# A nanobody against a putative Se/S carrier protein

The surface covered by this nanobody was a largely helical patch, with charged and hydrophobic side chains close together and loops at its edge. It belonged to a putative Se/S carrier protein-like domain-containing protein from a Deltaproteobacteria bacterium. Every structure and effect described here was predicted by computer, and none was measured.

Target sequence: MSAVGGSERENKPGEAQGVFQHPTSNNSHPIFIATFSSTHNALKAEKALKEKDAPFKLMPTPKKLAAFCSLSILFEEKDRLLIEDILRKSKVKTAAIYKKGEDNYVEM

Starting nanobody: QVQLQESGGGLVQAGGSLRLSCAVSGITFSTYRLYWYRQAPGKQRELVAIILSDGTTTYADSAKGRFTISRDNTKNTVYLQMDNLKPEDTAVYYCNARRQGVDYWGQGTQVTVSS

A model of the two together, with the target as the first chain:
């Protein structure tokens, strides 16, 4: 009843407690990339994540990280725990997990 | 209009329990993933627990064995049961509802655990 004209904008904790609301631009949500040793494992990962409606993208592995034919799963930091837990419970092994920095990738 | 309203925070002695609630309106609640986050003073916000639309749960290491996330789709409410609380659990706790391309946050509720 009291909230009139409120937008459907997202409010982030600690940044906009109703006074200083920002779009998600100041949350350069760090991107994580999980690599796999084979296309088979990457497709298993895709299947497991789709079954749980997890937010991810299947993408070619960035050339900086691995062999050119490898597939990878890209996801945001806020979804990392969910993604890793689904893959672990589905017994899908990753070769490595990287956090994308400004000019590099950092293996986790 | 979408609203997420946390409640159930407060002051509790170490070893005690609290149950947080987050009542959600303005969305089709059953289709959203629900999250609890917390942020202690001077620290970055951290994920505590997730519950998917199908009821699957995931916990951060700091919460495993002590905290339980649950949801009641008939009341459009997500809960965080916190047992065996420790001073390091002191933080503002936030609920968060997410679906493809959509991300809504509550204003937070303070939990303070004293010795």

Nanobody residues were numbered sequentially along the chain, with no antibody numbering scheme. The target presented Leu81 and Leu82 in a helical stretch that also carried Lys78, Asp79, Asp85 and Lys89. Nearby lay another helical residue, Lys52, and the loop residues Asp53 and Pro55. Each variant was made from and compared with the parent sequence, meaning the best design up to that point.

## The binder's CDR1 and CDR2

With L34M, in CDR1, predicted binding was improved. Neither leucine nor methionine kept a steady contact with the target, so the contacts did not explain the gain. The pose shifted, and the more flexible methionine may have acted indirectly, through packing within the nanobody. This variant became the parent sequence.

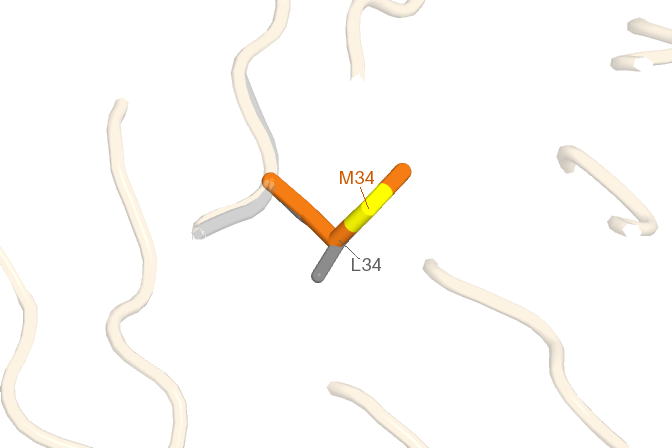
L34M, with the old binder laid onto the new pose and no target residue near enough to draw; close-ups show old side chains in gray, new ones in orange and target residues in blue. Dashes in these pictures mark polar contacts in a single prediction; only those that persist from model to model count as bonds in the text.

The CDR2 pair L52P+T56D was computed to be strongly unfavorable and was discarded. Binder Leu52 had rested against target Lys52 and Leu82, while binder Thr56 had hydrogen-bonded to that same lysine. The variant could not be placed on the target with confidence. Proline restricts the backbone and lacks leucine's reach, which could have disrupted the loop, but the paired change left the cause open.

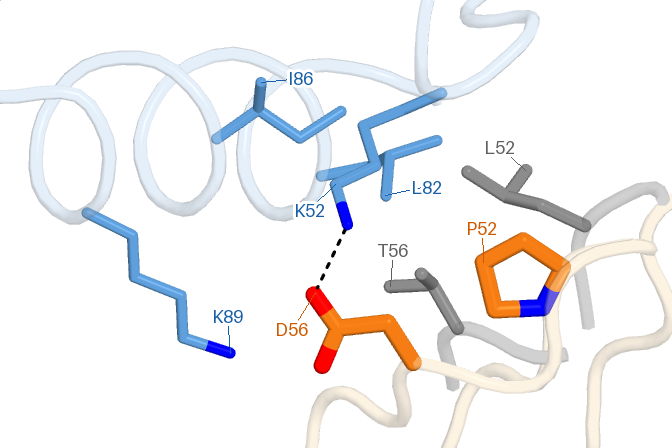
L52P+T56D, shown with target Lys52, Leu82, Ile86 and Lys89.

Predicted affinity decreased sharply with T58M, also in CDR2, and the parent sequence was kept. Binder Thr58 had lain against target Leu81 and Asp85 and formed a hydrogen bond with the aspartate. With methionine, no reliable binding arrangement emerged. Threonine offers both a methyl group and a hydroxyl, a good match where a leucine neighbors an acid, whereas methionine is longer and cannot donate that hydrogen bond.

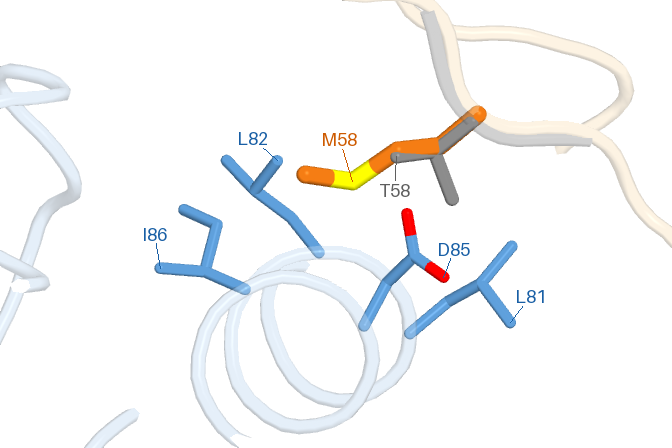
T58M laid onto the earlier design's pose, with target Leu81, Leu82, Asp85 and Ile86.

## CDR3 together with CDR2

Y59S+D103L was predicted to be very harmful and was not retained. In the parent sequence, Tyr59 of CDR2 only grazed target Leu81, and Asp103 of CDR3 formed a salt bridge with target Lys78. The variant's position on the target was uncertain. Leucine could not have paired with the lysine's charge, although removing the tyrosine ring may also have mattered.

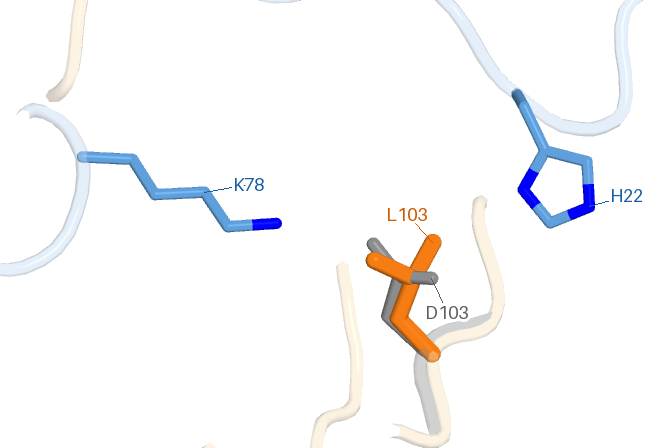
D103L, with the variant laid onto the earlier design's pose beside target His22 and Lys78.

For R98L, in CDR3, predicted binding was greatly reduced, so the arginine stayed. Binder Arg98 had formed a salt bridge with target Asp79 and packed against target Lys78, despite the nearness of their positive charges. The leucine variant found no dependable pose. Leucine removed the repulsion but also the ion pair, suggesting that reaching Asp79 was worth the cost of lying beside a lysine.

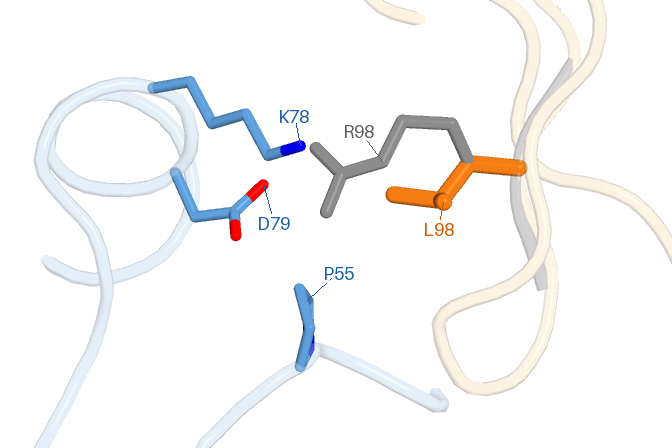
R98L laid onto the earlier design's pose, with target Pro55, Lys78 and Asp79.

Predicted affinity increased with S53K+V102L, which became the parent sequence. Neither Ser53 in CDR2 nor Val102 in CDR3 had made steady contact with the target. In a shifted pose, binder Lys53 lay against target Asp53 and formed a salt bridge with it, while binder Leu102 packed against target Glu10 and Asn11. Both longer side chains thus reached the target, and either could have supplied the gain.

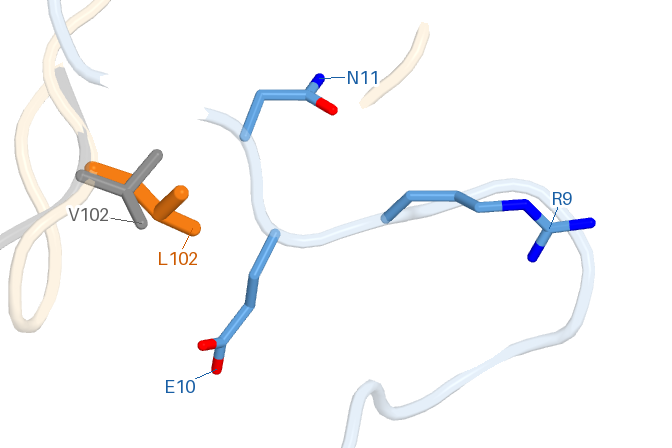
V102L, with the old binder laid onto the new pose near target Arg9, Glu10 and Asn11.

T56I+D103L was computed to be highly unfavorable and was set aside. Binder Thr56 had been hydrogen-bonded to target Lys52, while binder Asp103 by then only brushed target Pro13 and Lys78. No trustworthy complex was predicted for the variant. Each substitution put a hydrocarbon side chain where a polar one had faced a lysine, a plausible mismatch. D103L had now appeared in two poor variants, but never alone.

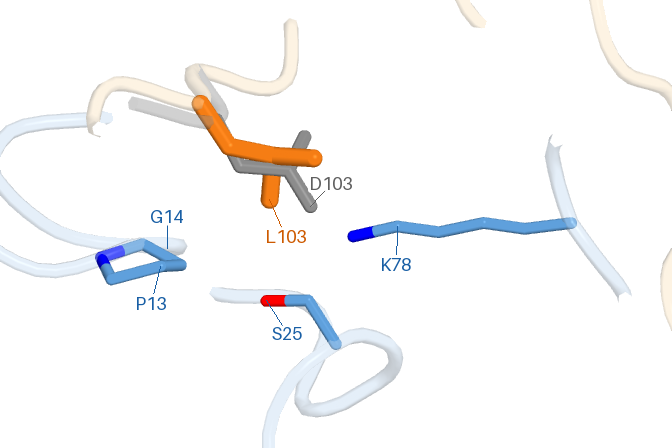
D103L, with the variant laid onto the earlier design's pose among target Pro13, Gly14, Ser25 and Lys78.

With T56D+D103E, predicted binding was greatly improved, and both substitutions entered the parent sequence. The pose shifted, and the hydrogen bond from binder Thr56 to target Lys52 gave way to a salt bridge from Asp56. Binder Glu103 kept its negative charge and only faint contact with target Lys78. Since binder Asp54 also paired with Lys52, the added acid was the more evident explanation, though it was not tested alone. Its presence here also suggested that proline had been the problem in L52P+T56D.

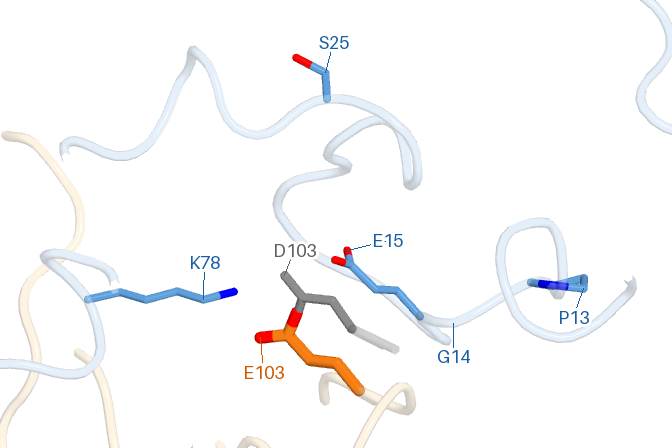
D103E, shown with target Pro13, Gly14, Glu15, Ser25 and Lys78.

## Around target Lys52 and Asp53

R33E+L52A was predicted to be severely harmful, leaving the parent sequence in place. Binder Arg33, in CDR1, had hydrogen-bonded to the backbone of target Asp53, formed a salt bridge with its side chain and packed against target Pro55. Binder Leu52 had covered target Lys52 and Leu82. The variant had no well-defined pose. Glutamate would have set acid against acid, and alanine would have given up hydrophobic contact, so either could have been responsible.

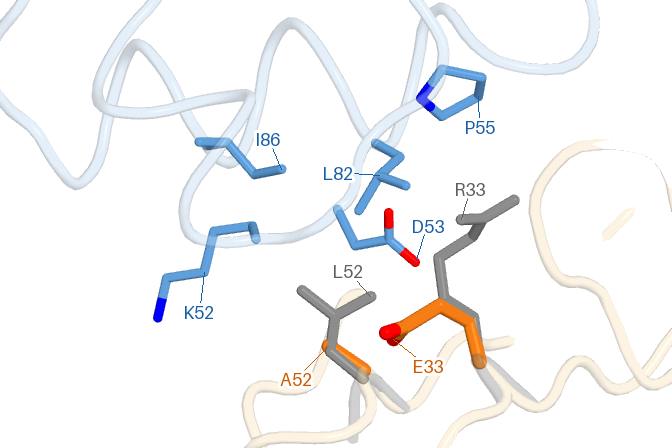
R33E+L52A laid onto the earlier design's pose, with target Lys52, Asp53, Pro55, Leu82 and Ile86.

D54Y, in CDR2, brought a large decrease in predicted affinity and was dropped. Binder Asp54 had formed a salt bridge with target Lys52, whereas the tyrosine merely skimmed target Glu51. The pose shifted and binder Asp56 gained packing against Lys52, without making up the loss. This single substitution suggested that the lysine was better served by a small acid at position 54 than by a bulky neutral ring.

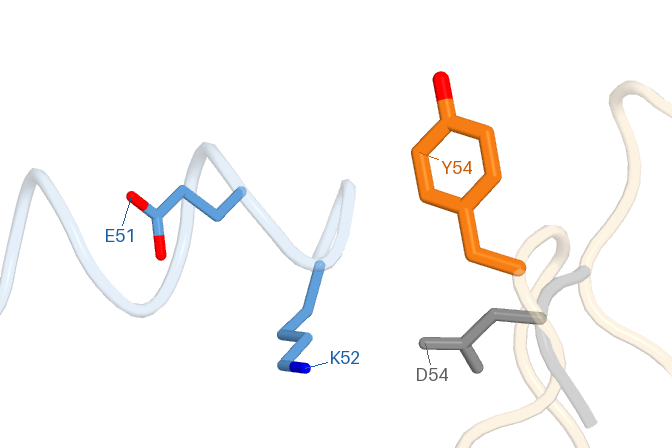
D54Y, shown with target Glu51 and Lys52.

Predicted binding was reduced by K53L+G101A, which was not carried forward. Binder Lys53 had only marginal contact with target Asp53 at this stage, and leucine had no steady contact. In CDR3, neither Gly101 nor its alanine replacement engaged the target. The nanobody took a different pose, which these contacts did little to explain. Weaker attraction to the aspartate or the loss of glycine's flexibility might have contributed.

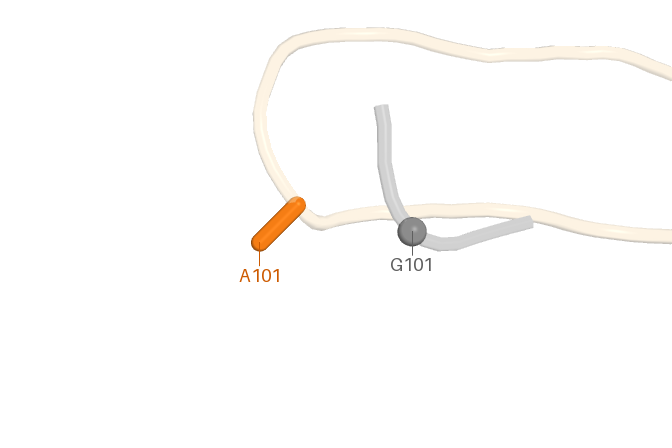
G101A, with no target residue close enough to be drawn.

## Along the target's helical face

R98Y was computed to be unfavorable, and the parent sequence stood. Binder Arg98 had paired with target Asp79 and lain along target Lys78, but tyrosine made only glancing contact with target Pro55. In the shifted pose, binder Arg33 gained packing against target Leu82. As with leucine at position 98, a neutral side chain probably could not replace the attraction to Asp79.

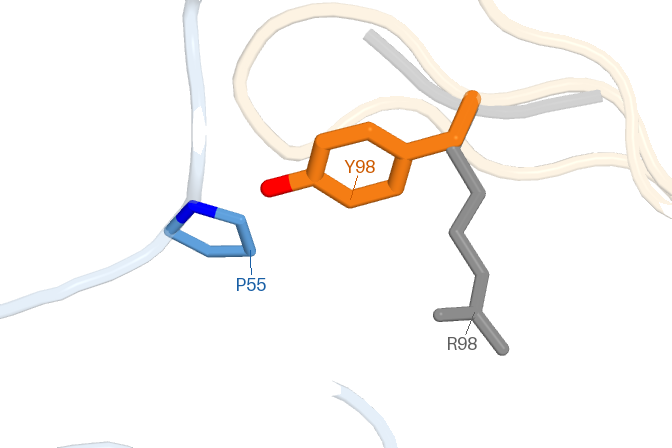
R98Y, with the old binder laid onto the new pose beside target Pro55.

Predicted affinity decreased with Y35L+Y59N, so neither substitution was kept. Binder Tyr35, in CDR1, had lightly touched target Leu82, a contact that leucine did not maintain. Binder Asn59 grazed target Leu81 much as Tyr59 had, and the pose shifted. Such small differences hardly accounted for the result, though the aromatic rings may have supported neighboring binder residues.

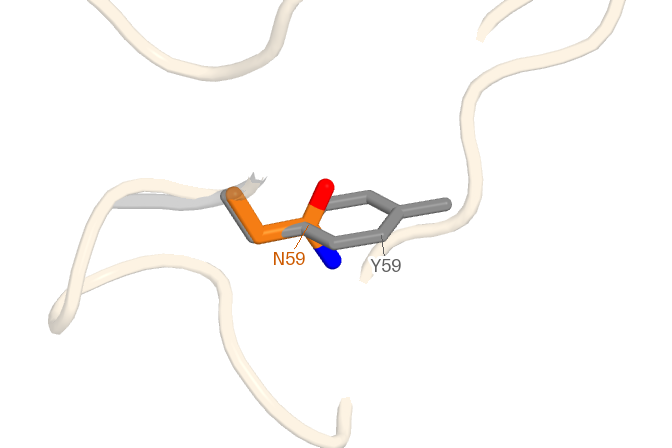
Y59N, with the old binder laid onto the new pose and no target residue near enough to draw.

Predicted binding was essentially unchanged by T57E+Y104T, and the parent sequence was retained. In CDR2, Glu57 preserved the hydrogen bond that Thr57 had made to target Lys89, despite a shift in pose. That bond came from the binder's backbone, which could explain the tolerance for a different side chain. In CDR3, Thr104 gave up only the faint contact between Tyr104 and target Ala16.

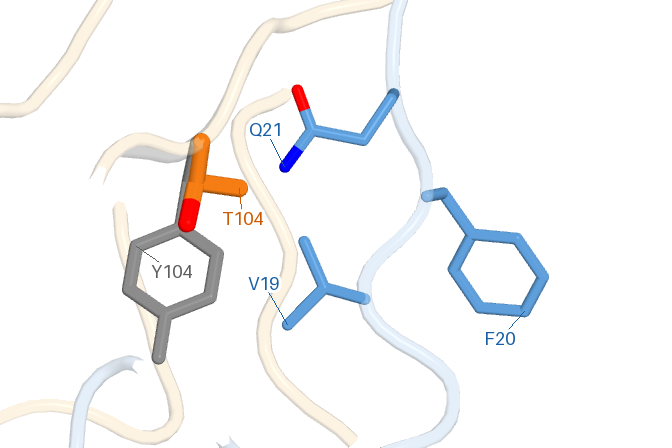
Y104T, with the old binder laid onto the new pose near target Val19, Phe20 and Gln21.

D54S+R98T was predicted to be markedly harmful and was discarded. Binder Ser54 lost the salt bridge to target Lys52, and binder Thr98 hydrogen-bonded to target Lys78 instead of pairing with Asp79. As the pose shifted, binder Tyr35 gained a hydrogen bond to Asp79, while binder Thr57 lost its backbone bond to target Lys89. Neutral hydrogen bonds apparently did not compensate for the ion pairs, in keeping with the single substitutions at both positions.

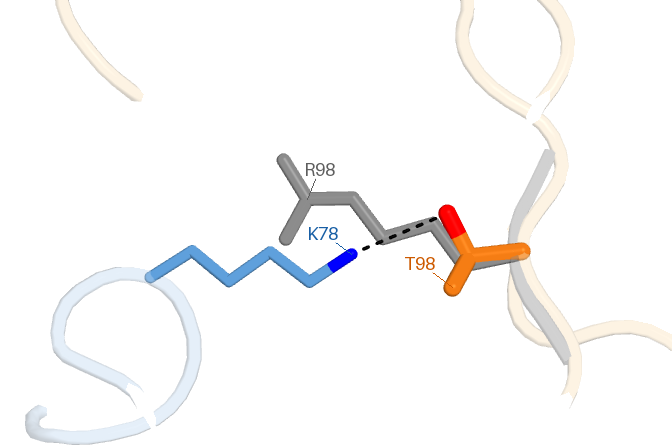
R98T, with the old binder laid onto the new pose beside target Lys78.

For I50M+Y104W, predicted affinity fell steeply, and the parent sequence was kept. Ile50 in CDR2 had packed against target Leu82, and methionine reached both Leu81 and Leu82 in a shifted pose. Binder Trp104 lost the tyrosine's slight contact with target Ala16. Wider hydrophobic contact therefore did not ensure a better prediction. The contacts left the loss unexplained, although either new side chain might have fitted poorly.

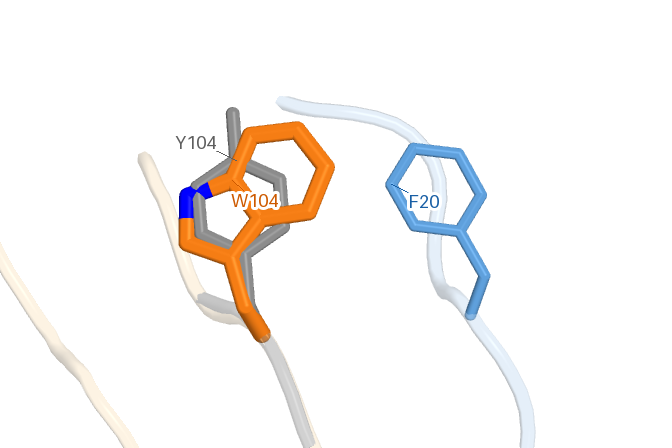
Y104W, with the old binder laid onto the new pose near target Phe20.

## The interface as a whole

The best design carried L34M+S53K+T56D+V102L+D103E. Its predicted binding was greatly improved over the start, and its interface was modelled with moderate confidence.

Final nanobody: QVQLQESGGGLVQAGGSLRLSCAVSGITFSTYRMYWYRQAPGKQRELVAIILKDGDTTYADSAKGRFTISRDNTKNTVYLQMDNLKPEDTAVYYCNARRQGLEYWGQGTQVTVSS

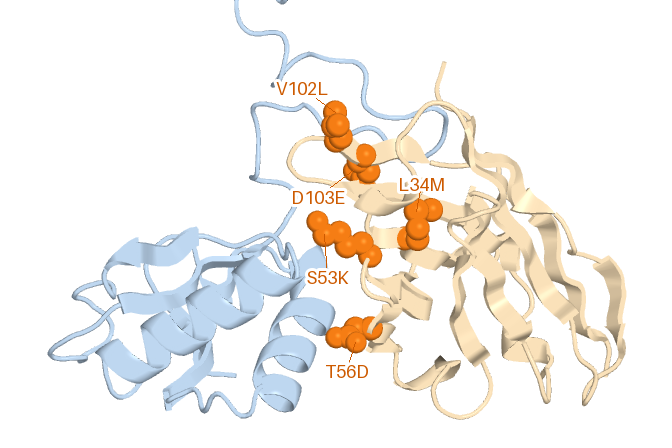
The final complex, with the target in pale blue, the binder in pale orange and side chains that differ from the start as orange spheres.

The predictions favored a hydrophobic center surrounded by matched charges. Binder Leu47, from the framework, covered target Leu81, while binder Ile50 and Leu52 covered target Leu82. A small hydroxyl-bearing side chain, binder Thr58, suited the boundary between target Leu81 and Asp85. Position 57 held target Lys89 through its backbone and appeared less demanding.

Around that center, the predictions favored acids at binder positions 54 and 56 for target Lys52, arginine at position 98 for target Asp79, and arginine at position 33 for target Asp53 and Pro55. The evidence was firmest for binder Asp54, Thr58 and Arg98, each of which was replaced on its own. The predictions argued against neutralizing those ion pairs or placing methionine at position 58 and, less directly, against proline or alanine at binder position 52 and leucine at position 103.